Client: Here is the target, a polymer-forming cytoskeletal protein from Gemmatimonadota: MAIFSNTPREPEANQMRRRTDHTSLSIIAKDLTVTGDLETEGVVKIEGKVKGVIRAKTQALIAPGALVQGDVHTAEAVVGGRVEGNIHATDRVEVQATAEVQGDVFTRRVVVLEGGSVNGSIKMESARDPKAVPKPEPKPVPELGPKG

And here is the starting design, a 66-residue minibinder: GPSYTDEELKNASLELDADTGIATLTVNGETRTARVRDSQELFDFAKKQGAAELADIFRRFLERNQ

Computed backbone of the complex, before any changes:
């Protein structure tokens, strides 16, 4: 005679649908304007406008058409929109074909796609600390795309 | 040097890793790498691949080592 556990439900299905690995995603929608600072332990995607500092521990995604007026601090930045300020990404910055960066980029690695624009300096972090090798990012890069 | 067509340059990318000095160019789905010590070597690498404009963005990377 087999004895079932009386726990027939798998309740976490809804939780699993919203996150791929427990990294939170915050989205600033296209018609939203934020004046102030943003801070998250996870990923932030900017589709709208932000006037202030962005601190995203894992990743900052700046969508095409988005505008950030202020500095960005993150491990990885993927820029498809416009940033007016400095980008400090300890591991990587990707400048996509639609991107326009007006300011300096501080990072260990830079990837520039054809068409992308940086109107400022790219300052490699190793220029100040040749041994400050960025740690691997704690999660895979940016498959989080524009889906909310 | 050779030039890429507009189609071959679509989605081209140039990556520079500050710790290793390795430049990585991806064009038309193919990746080529070289170790570069200064801005001239980076520019020469990218120019041989038809992507000199991408290398100009990185010009200051290696000037600190001169």
């Amino acid at each position: 005679m087999a004895i079932f556990s009386n726990t027939p439900r798998e309740p976490e299905a809804n939780q699993m649908r919203r996150r791929t690995d427990h990294t939170s995603l915050s989205i600033i929608a296209k018609d939203l304007t934020v004046t102030g600072d943003l801070e998250t332990e996870g990923v932030v995607k900017i589709e709208g406008k932000v006037k202030g500092v962005i601190r995203a521990k894992t990743q900052a995604l700046i969508a095409p058409g988005a505008l950030v007026q202020g500095d960005v601090h993150t491990a990885e930045a993927v820029v498809g929109g416009r940033v007016e300020g400095n980008i400090h990404a300890t591991d990587r910055v990707e400048v996509q074909a639609t991107a326009e960066v007006q300011g300096d980029v501080f990072t260990r690695r830079v990837v520039v796609l054809e068409g992308g624009s940086v109107n400022g300096s790219i300052k490699m972090e190793s220029a100040r600390d040749p041994k400050a090798v960025p740690k691997p990012e704690p999660k895979p890069v940016p498959e989080l795309g524009p889906k909310g | 040097g050779p030039s890429y067509t507009d189609e071959e340059l679509k989605n081209a990318s140039l990556e520079l890793d500050a710790d290793t000095g390795i430049a990585t160019l991806t064009v038309n789905g193919e990746t080529r790498t070289a170790r570069v010590r200064d801005s001239q070597e980076l520019f020469d690498f990218a120019k041989k691949q038809g992507a000199a404009e991408l290398a100009d963005i990185f010009r200051r990377f290696l000037e600190r080592n001169q």

Where does it sit?

Consultant: Binder residues 12 to 18 run alongside target residues 108 to 114, pairing through backbone hydrogen bonds. The binder's F58, in helix 3, rests against V110 and V112, while D17 and D19 form salt bridges with R108. Every residue I name above 100 is the target's, and the rest are the binder's. All structures and outcomes here are computed, with no experiments behind them.

Client: Taking the best design so far as the template, start with E15->D. E15, in strand 1, lies against V111. Does the variant gain or lose affinity?

Consultant: It is predicted to lose affinity. The variant has no reliable pose, so I can only suggest that aspartate is too short to cover V111.

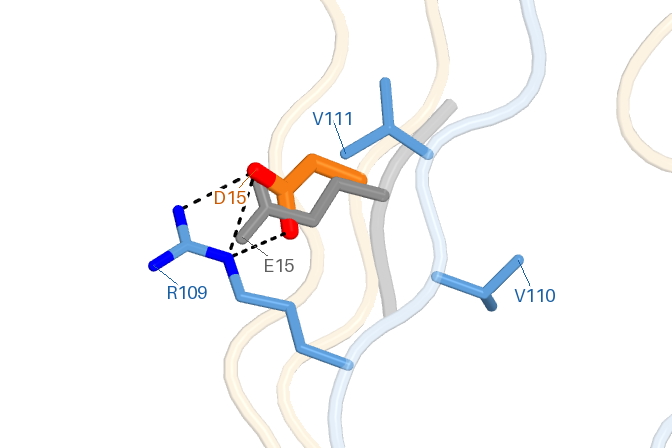
E15->D near R109, V110 and V111, with the old side chain gray, the new one orange and target residues blue. Throughout, dashed lines are the polar contacts of just the one model drawn; the text counts only contacts that most of the models share.

Client: F61, in helix 3, only grazes I122. What's the verdict on F61->A?

Consultant: Very favorable: much stronger predicted binding, and this becomes the template. A61 nestles against I122 and makes a backbone hydrogen bond with it, while L54 reaches L113 and R64 reaches G120. Removing the ring probably lets the helix settle closer to the target.

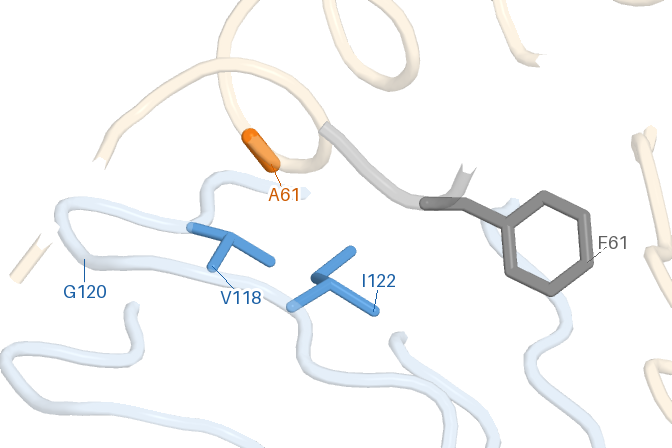
F61->A with target residues V118, G120 and I122.

Client: L25, in strand 2, has no lasting target contact. Does L25->V make the binder less sticky?

Consultant: No, it is modelled as far stickier, so the mutation stays. V25 doesn't engage the target either, and I57 loses its contact with V112, so the contacts don't explain the gain. Valine favors strands and may suit the binder's own fold.

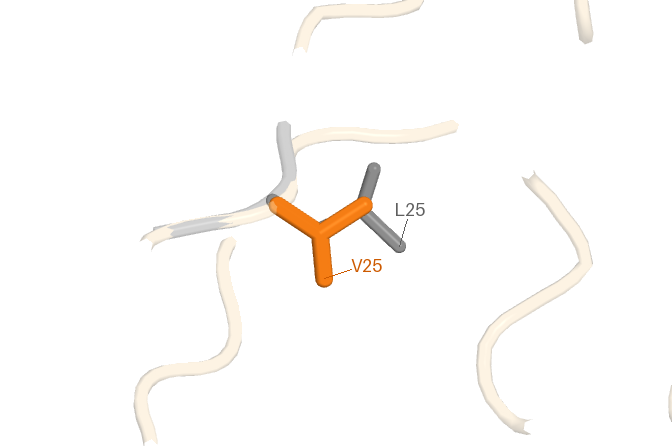
L25->V, with no target residue close enough to draw.

Client: Q40, in helix 2, also lacks a regular contact. Would Q40->K bind weaker or stronger?

Consultant: Probably neither; the predictions are roughly equal, and the template stands. The lysine finds no partner on the target, and a salt bridge appearing between D17 and R109 brings no evident benefit.

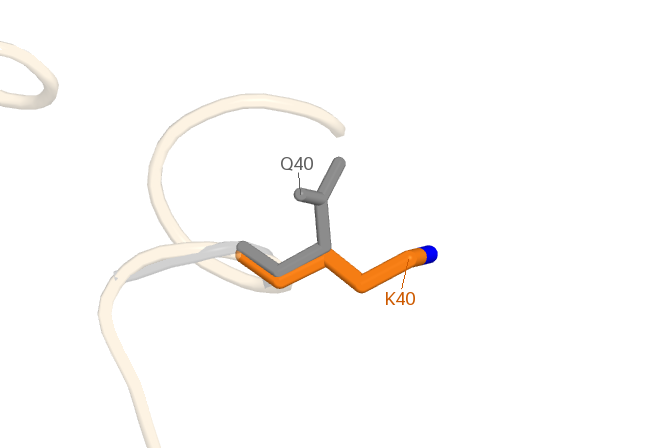
Q40->K, with no target residue within drawing range.

Client: E63, in helix 3, holds no steady contact. Does E63->D gain or lose affinity?

Consultant: Neither; predicted affinity is conserved, and we keep E63. Aspartate carries the same charge and is just as unengaged. Elsewhere, E15 touches R109 and D17 forms a salt bridge with it.

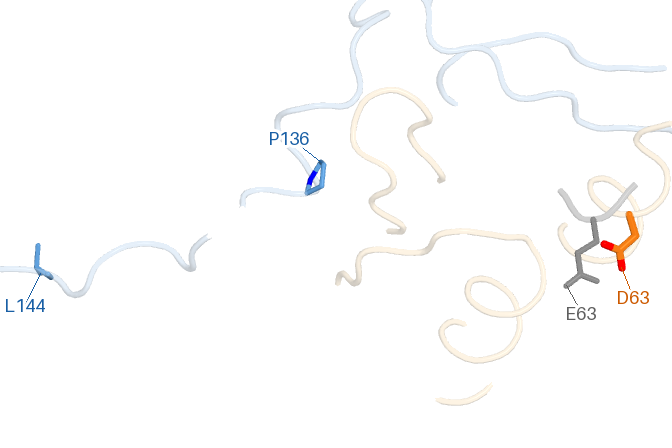
E63->D with target residues P136 and L144.

Client: L16, in strand 1, hydrogen-bonds to V110 through its backbone and leans on M124. Your verdict on L16->I?

Consultant: Unfavorable: weaker predicted binding. Both contacts survive, D17 pairs with R109 and D19 lies against R108, so no lost contact accounts for it. Isoleucine branches nearer the backbone and may fit this space less well.

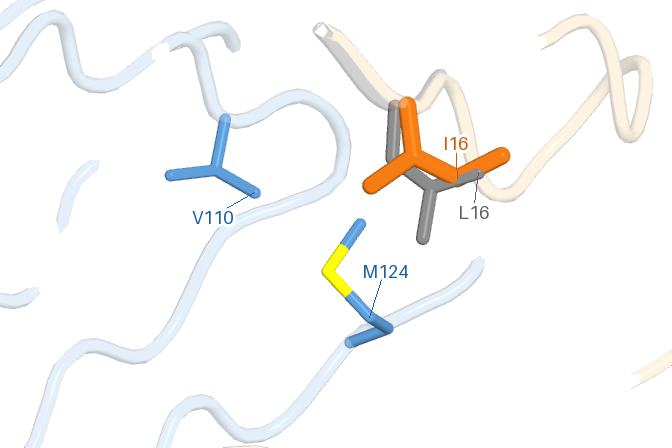
L16->I beside target residues V110 and M124.

Client: Next are D19->S and Q66->N together. D19, in a loop, has a salt bridge with R108 and hydrogen bonds to S126 and the A127 backbone. The terminal Q66 has no stable contact. Is this variant less sticky?

Consultant: Yes, it is predicted to be less sticky. S19 merely rests against R108, N66 stays unengaged, and A12 gains contacts with E114. Losing aspartate's charge and hydrogen bonds is the likely cause, though neither mutation is tried alone.

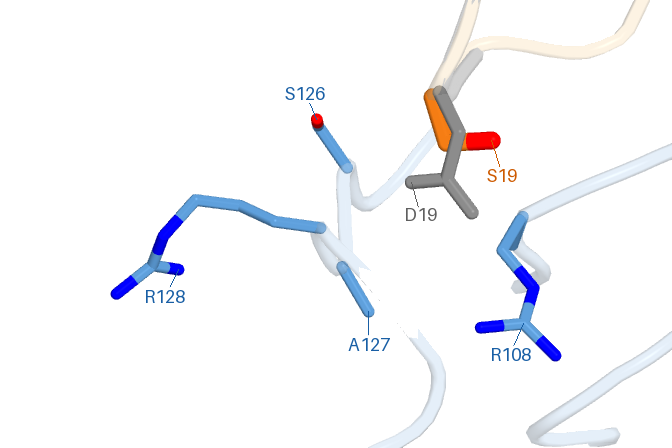
D19->S with target residues R108, S126, A127 and R128.

Client: Back to E15, which sits against V111. Would E15->K bind weaker or stronger?

Consultant: Much weaker, the prediction says. Lysine still touches V111, while A12 gains contact with E114 and D17 with R109. A positive charge may be unwelcome near R109. Since aspartate also fares worse, glutamate's length and charge may both matter.

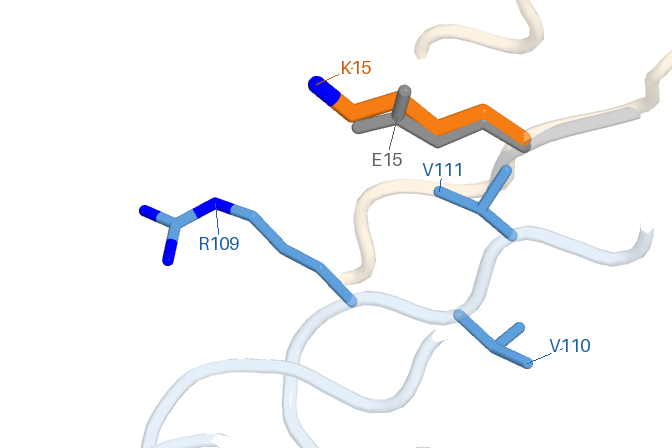
E15->K alongside target residues R109, V110 and V111.

Client: I57, in helix 3, just brushes G116 and V118. Does I57->F gain or lose affinity?

Consultant: It loses affinity in the model, even though the ring presses against V112, S117 and V118. The added bulk may keep the helix from seating properly, so more contact need not mean a better fit.

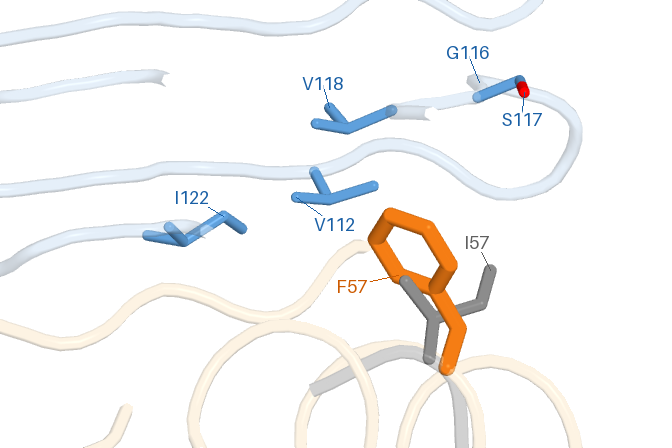
I57->F among target residues V112, G116, S117, V118 and I122.

Client: L62, in the same helix, rests on I122. What's the verdict on L62->V?

Consultant: Very unfavorable: much weaker computed binding. Valine still meets I122, and D19 gains a contact with R108, but R64 comes away from G120 and S121. Valine is shorter and less suited to helices, so it may unsettle this end of helix 3.

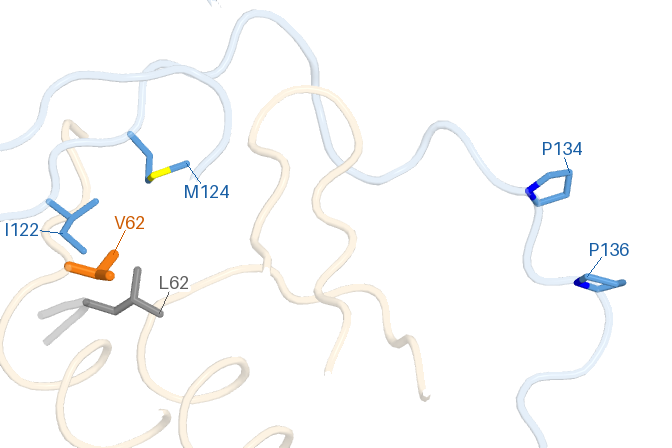
L62->V with target residues I122, M124, P134 and P136.

Client: L54, early in helix 3, fits against V112 and E114. Does L54->Y make the binder less sticky?

Consultant: Yes, far less sticky by prediction. No dependable pose emerges, so the cause is uncertain, but a large ring with a polar tip may not fit where leucine does.

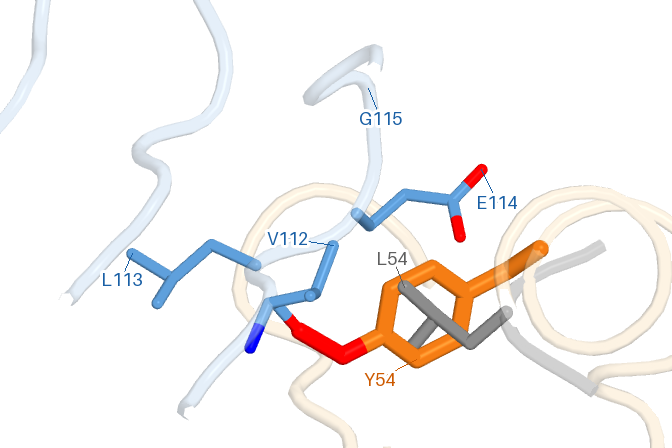
L54->Y near target residues V112, L113, E114 and G115.

Client: Its neighbor E53 makes only glancing contact with E114. Would E53->R bind weaker or stronger?

Consultant: Stronger, most likely, and that prediction makes it the template. Arginine also touches E114 only lightly in this variant. Still, replacing a negative charge with a positive one beside a target glutamate plausibly turns repulsion into attraction.

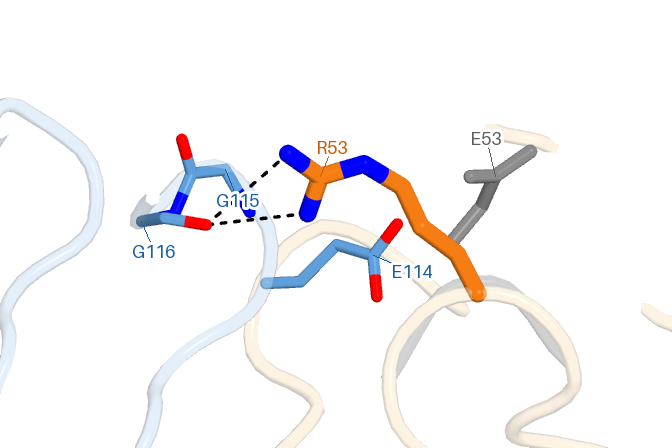
E53->R with target residues E114, G115 and G116.

Client: Now A51->L with I57->V. A51 is in a loop with no persistent contact, and I57 skims G116. Does the variant gain or lose affinity?

Consultant: It gains predicted affinity, and both mutations carry forward. L51 doesn't engage the target, V57 lightly touches V112 and G116, and R64 now reaches N119. A smaller residue at 57 helping would be consistent with phenylalanine hurting there, but the credit can't be divided between the two mutations.

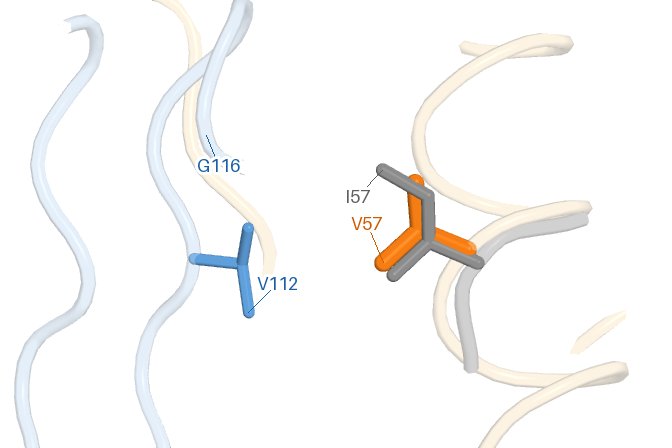
I57->V with target residues V112 and G116.

Client: L9, in helix 1, has only a faint contact with E114. What's the verdict on L9->A?

Consultant: Unfavorable: weaker binding is expected. Alanine keeps that faint contact, while R64 loses N119. This explains little; perhaps leucine supports the binder's own structure ahead of strand 1.

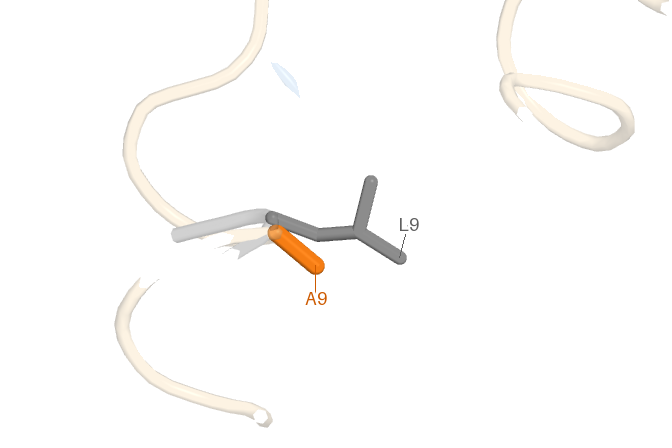
L9->A, with no target residue near enough to show.

Client: Consider D56->E with R64->E, both in helix 3. D56 has no regular contact, while R64 lies against N119 and G120 and hydrogen-bonds to the G120 backbone. Is the variant less sticky?

Consultant: No, it is modelled as about equally sticky, so the template is unchanged. Neither glutamate engages the target. R64's contacts therefore look dispensable, unless the mutation at 56 compensates. Their loss in other variants may be more a sign of a shifted helix than a cause of weaker predicted binding.

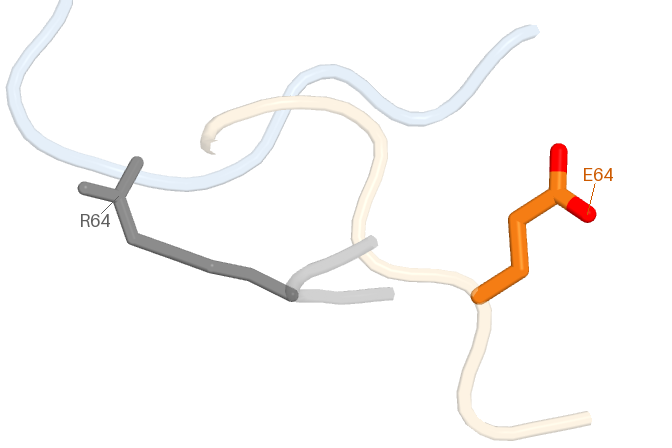
R64->E, with no target residue close enough to include.

Client: Return to L16, with its backbone bond to V110 and its side chain against M124. Would L16->N bind weaker or stronger?

Consultant: Much weaker, going by the prediction. The backbone bond holds, but the M124 contact disappears, and R64 loses N119. A polar amide probably suits this greasy spot poorly. With isoleucine also falling short, the position seems to need leucine's shape as well as its hydrophobicity.

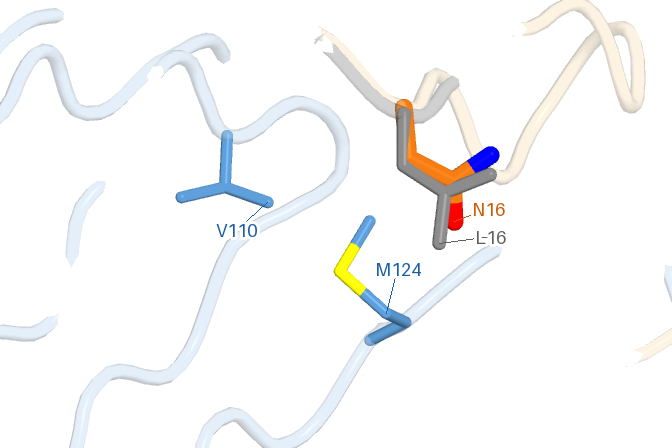
L16->N next to target residues V110 and M124.

Client: A61 sits against I122 and shares a backbone hydrogen bond with it. Does A61->I gain or lose affinity?

Consultant: It loses a great deal of predicted affinity. Isoleucine keeps both contacts and adds V118, but R64 loses N119 and its hydrogen bond to G120. Like the original phenylalanine, it probably takes up too much room for a close approach.

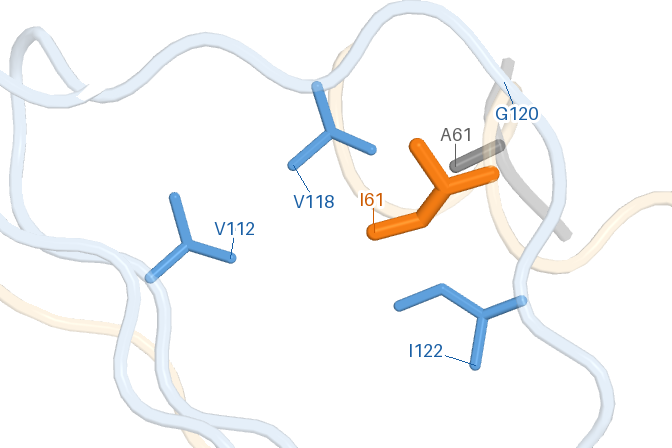
A61->I among target residues V112, V118, G120 and I122.

Client: Which design is best overall?

Consultant: The one carrying L25->V, A51->L, E53->R, I57->V and F61->A. It is predicted to bind far better than the start, with a confidently modelled interface in which R53 forms a salt bridge with E114.

Its sequence is: GPSYTDEELKNASLELDADTGIATVTVNGETRTARVRDSQELFDFAKKQGLARLADVFRRALERNQ

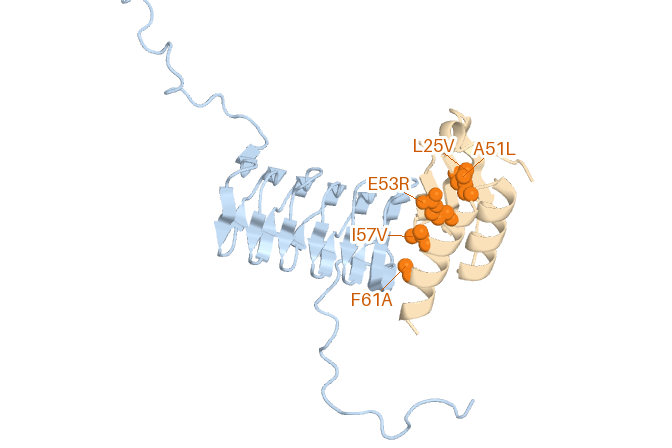
The whole final complex, with the target pale blue, the binder pale orange and side chains that differ from the start as orange spheres.

Client: So what does this target want from a binder?

Consultant: The predictions favor a paired strand with a closely seated helix beside it. Along the strand, the backbones of A12, L14, L16 and A18 bond to E114, V112, V110 and R108. The preferred side chains are glutamate at 15 over V111, leucine at 16 against M124, and probably aspartate at 19 facing R108.

On helix 3, they favor leucine at 54 against V112 and E114, leucine at 62 on I122, and a small alanine at 61. F58 covers V110 and V112 in both the starting and final designs, though it is never varied. Arginine at 53 complements E114. Away from the main interface, valine at 25 and leucine at 9 are preferred, while valine at 57 and leucine at 51 are supported only as a pair.

The predictions argue against bulky residues at 61, aromatic rings at 54 or 57, valine at 62, isoleucine or asparagine at 16, and aspartate or lysine at 15. On this surface, they reward fit and matching charge more than extra contact.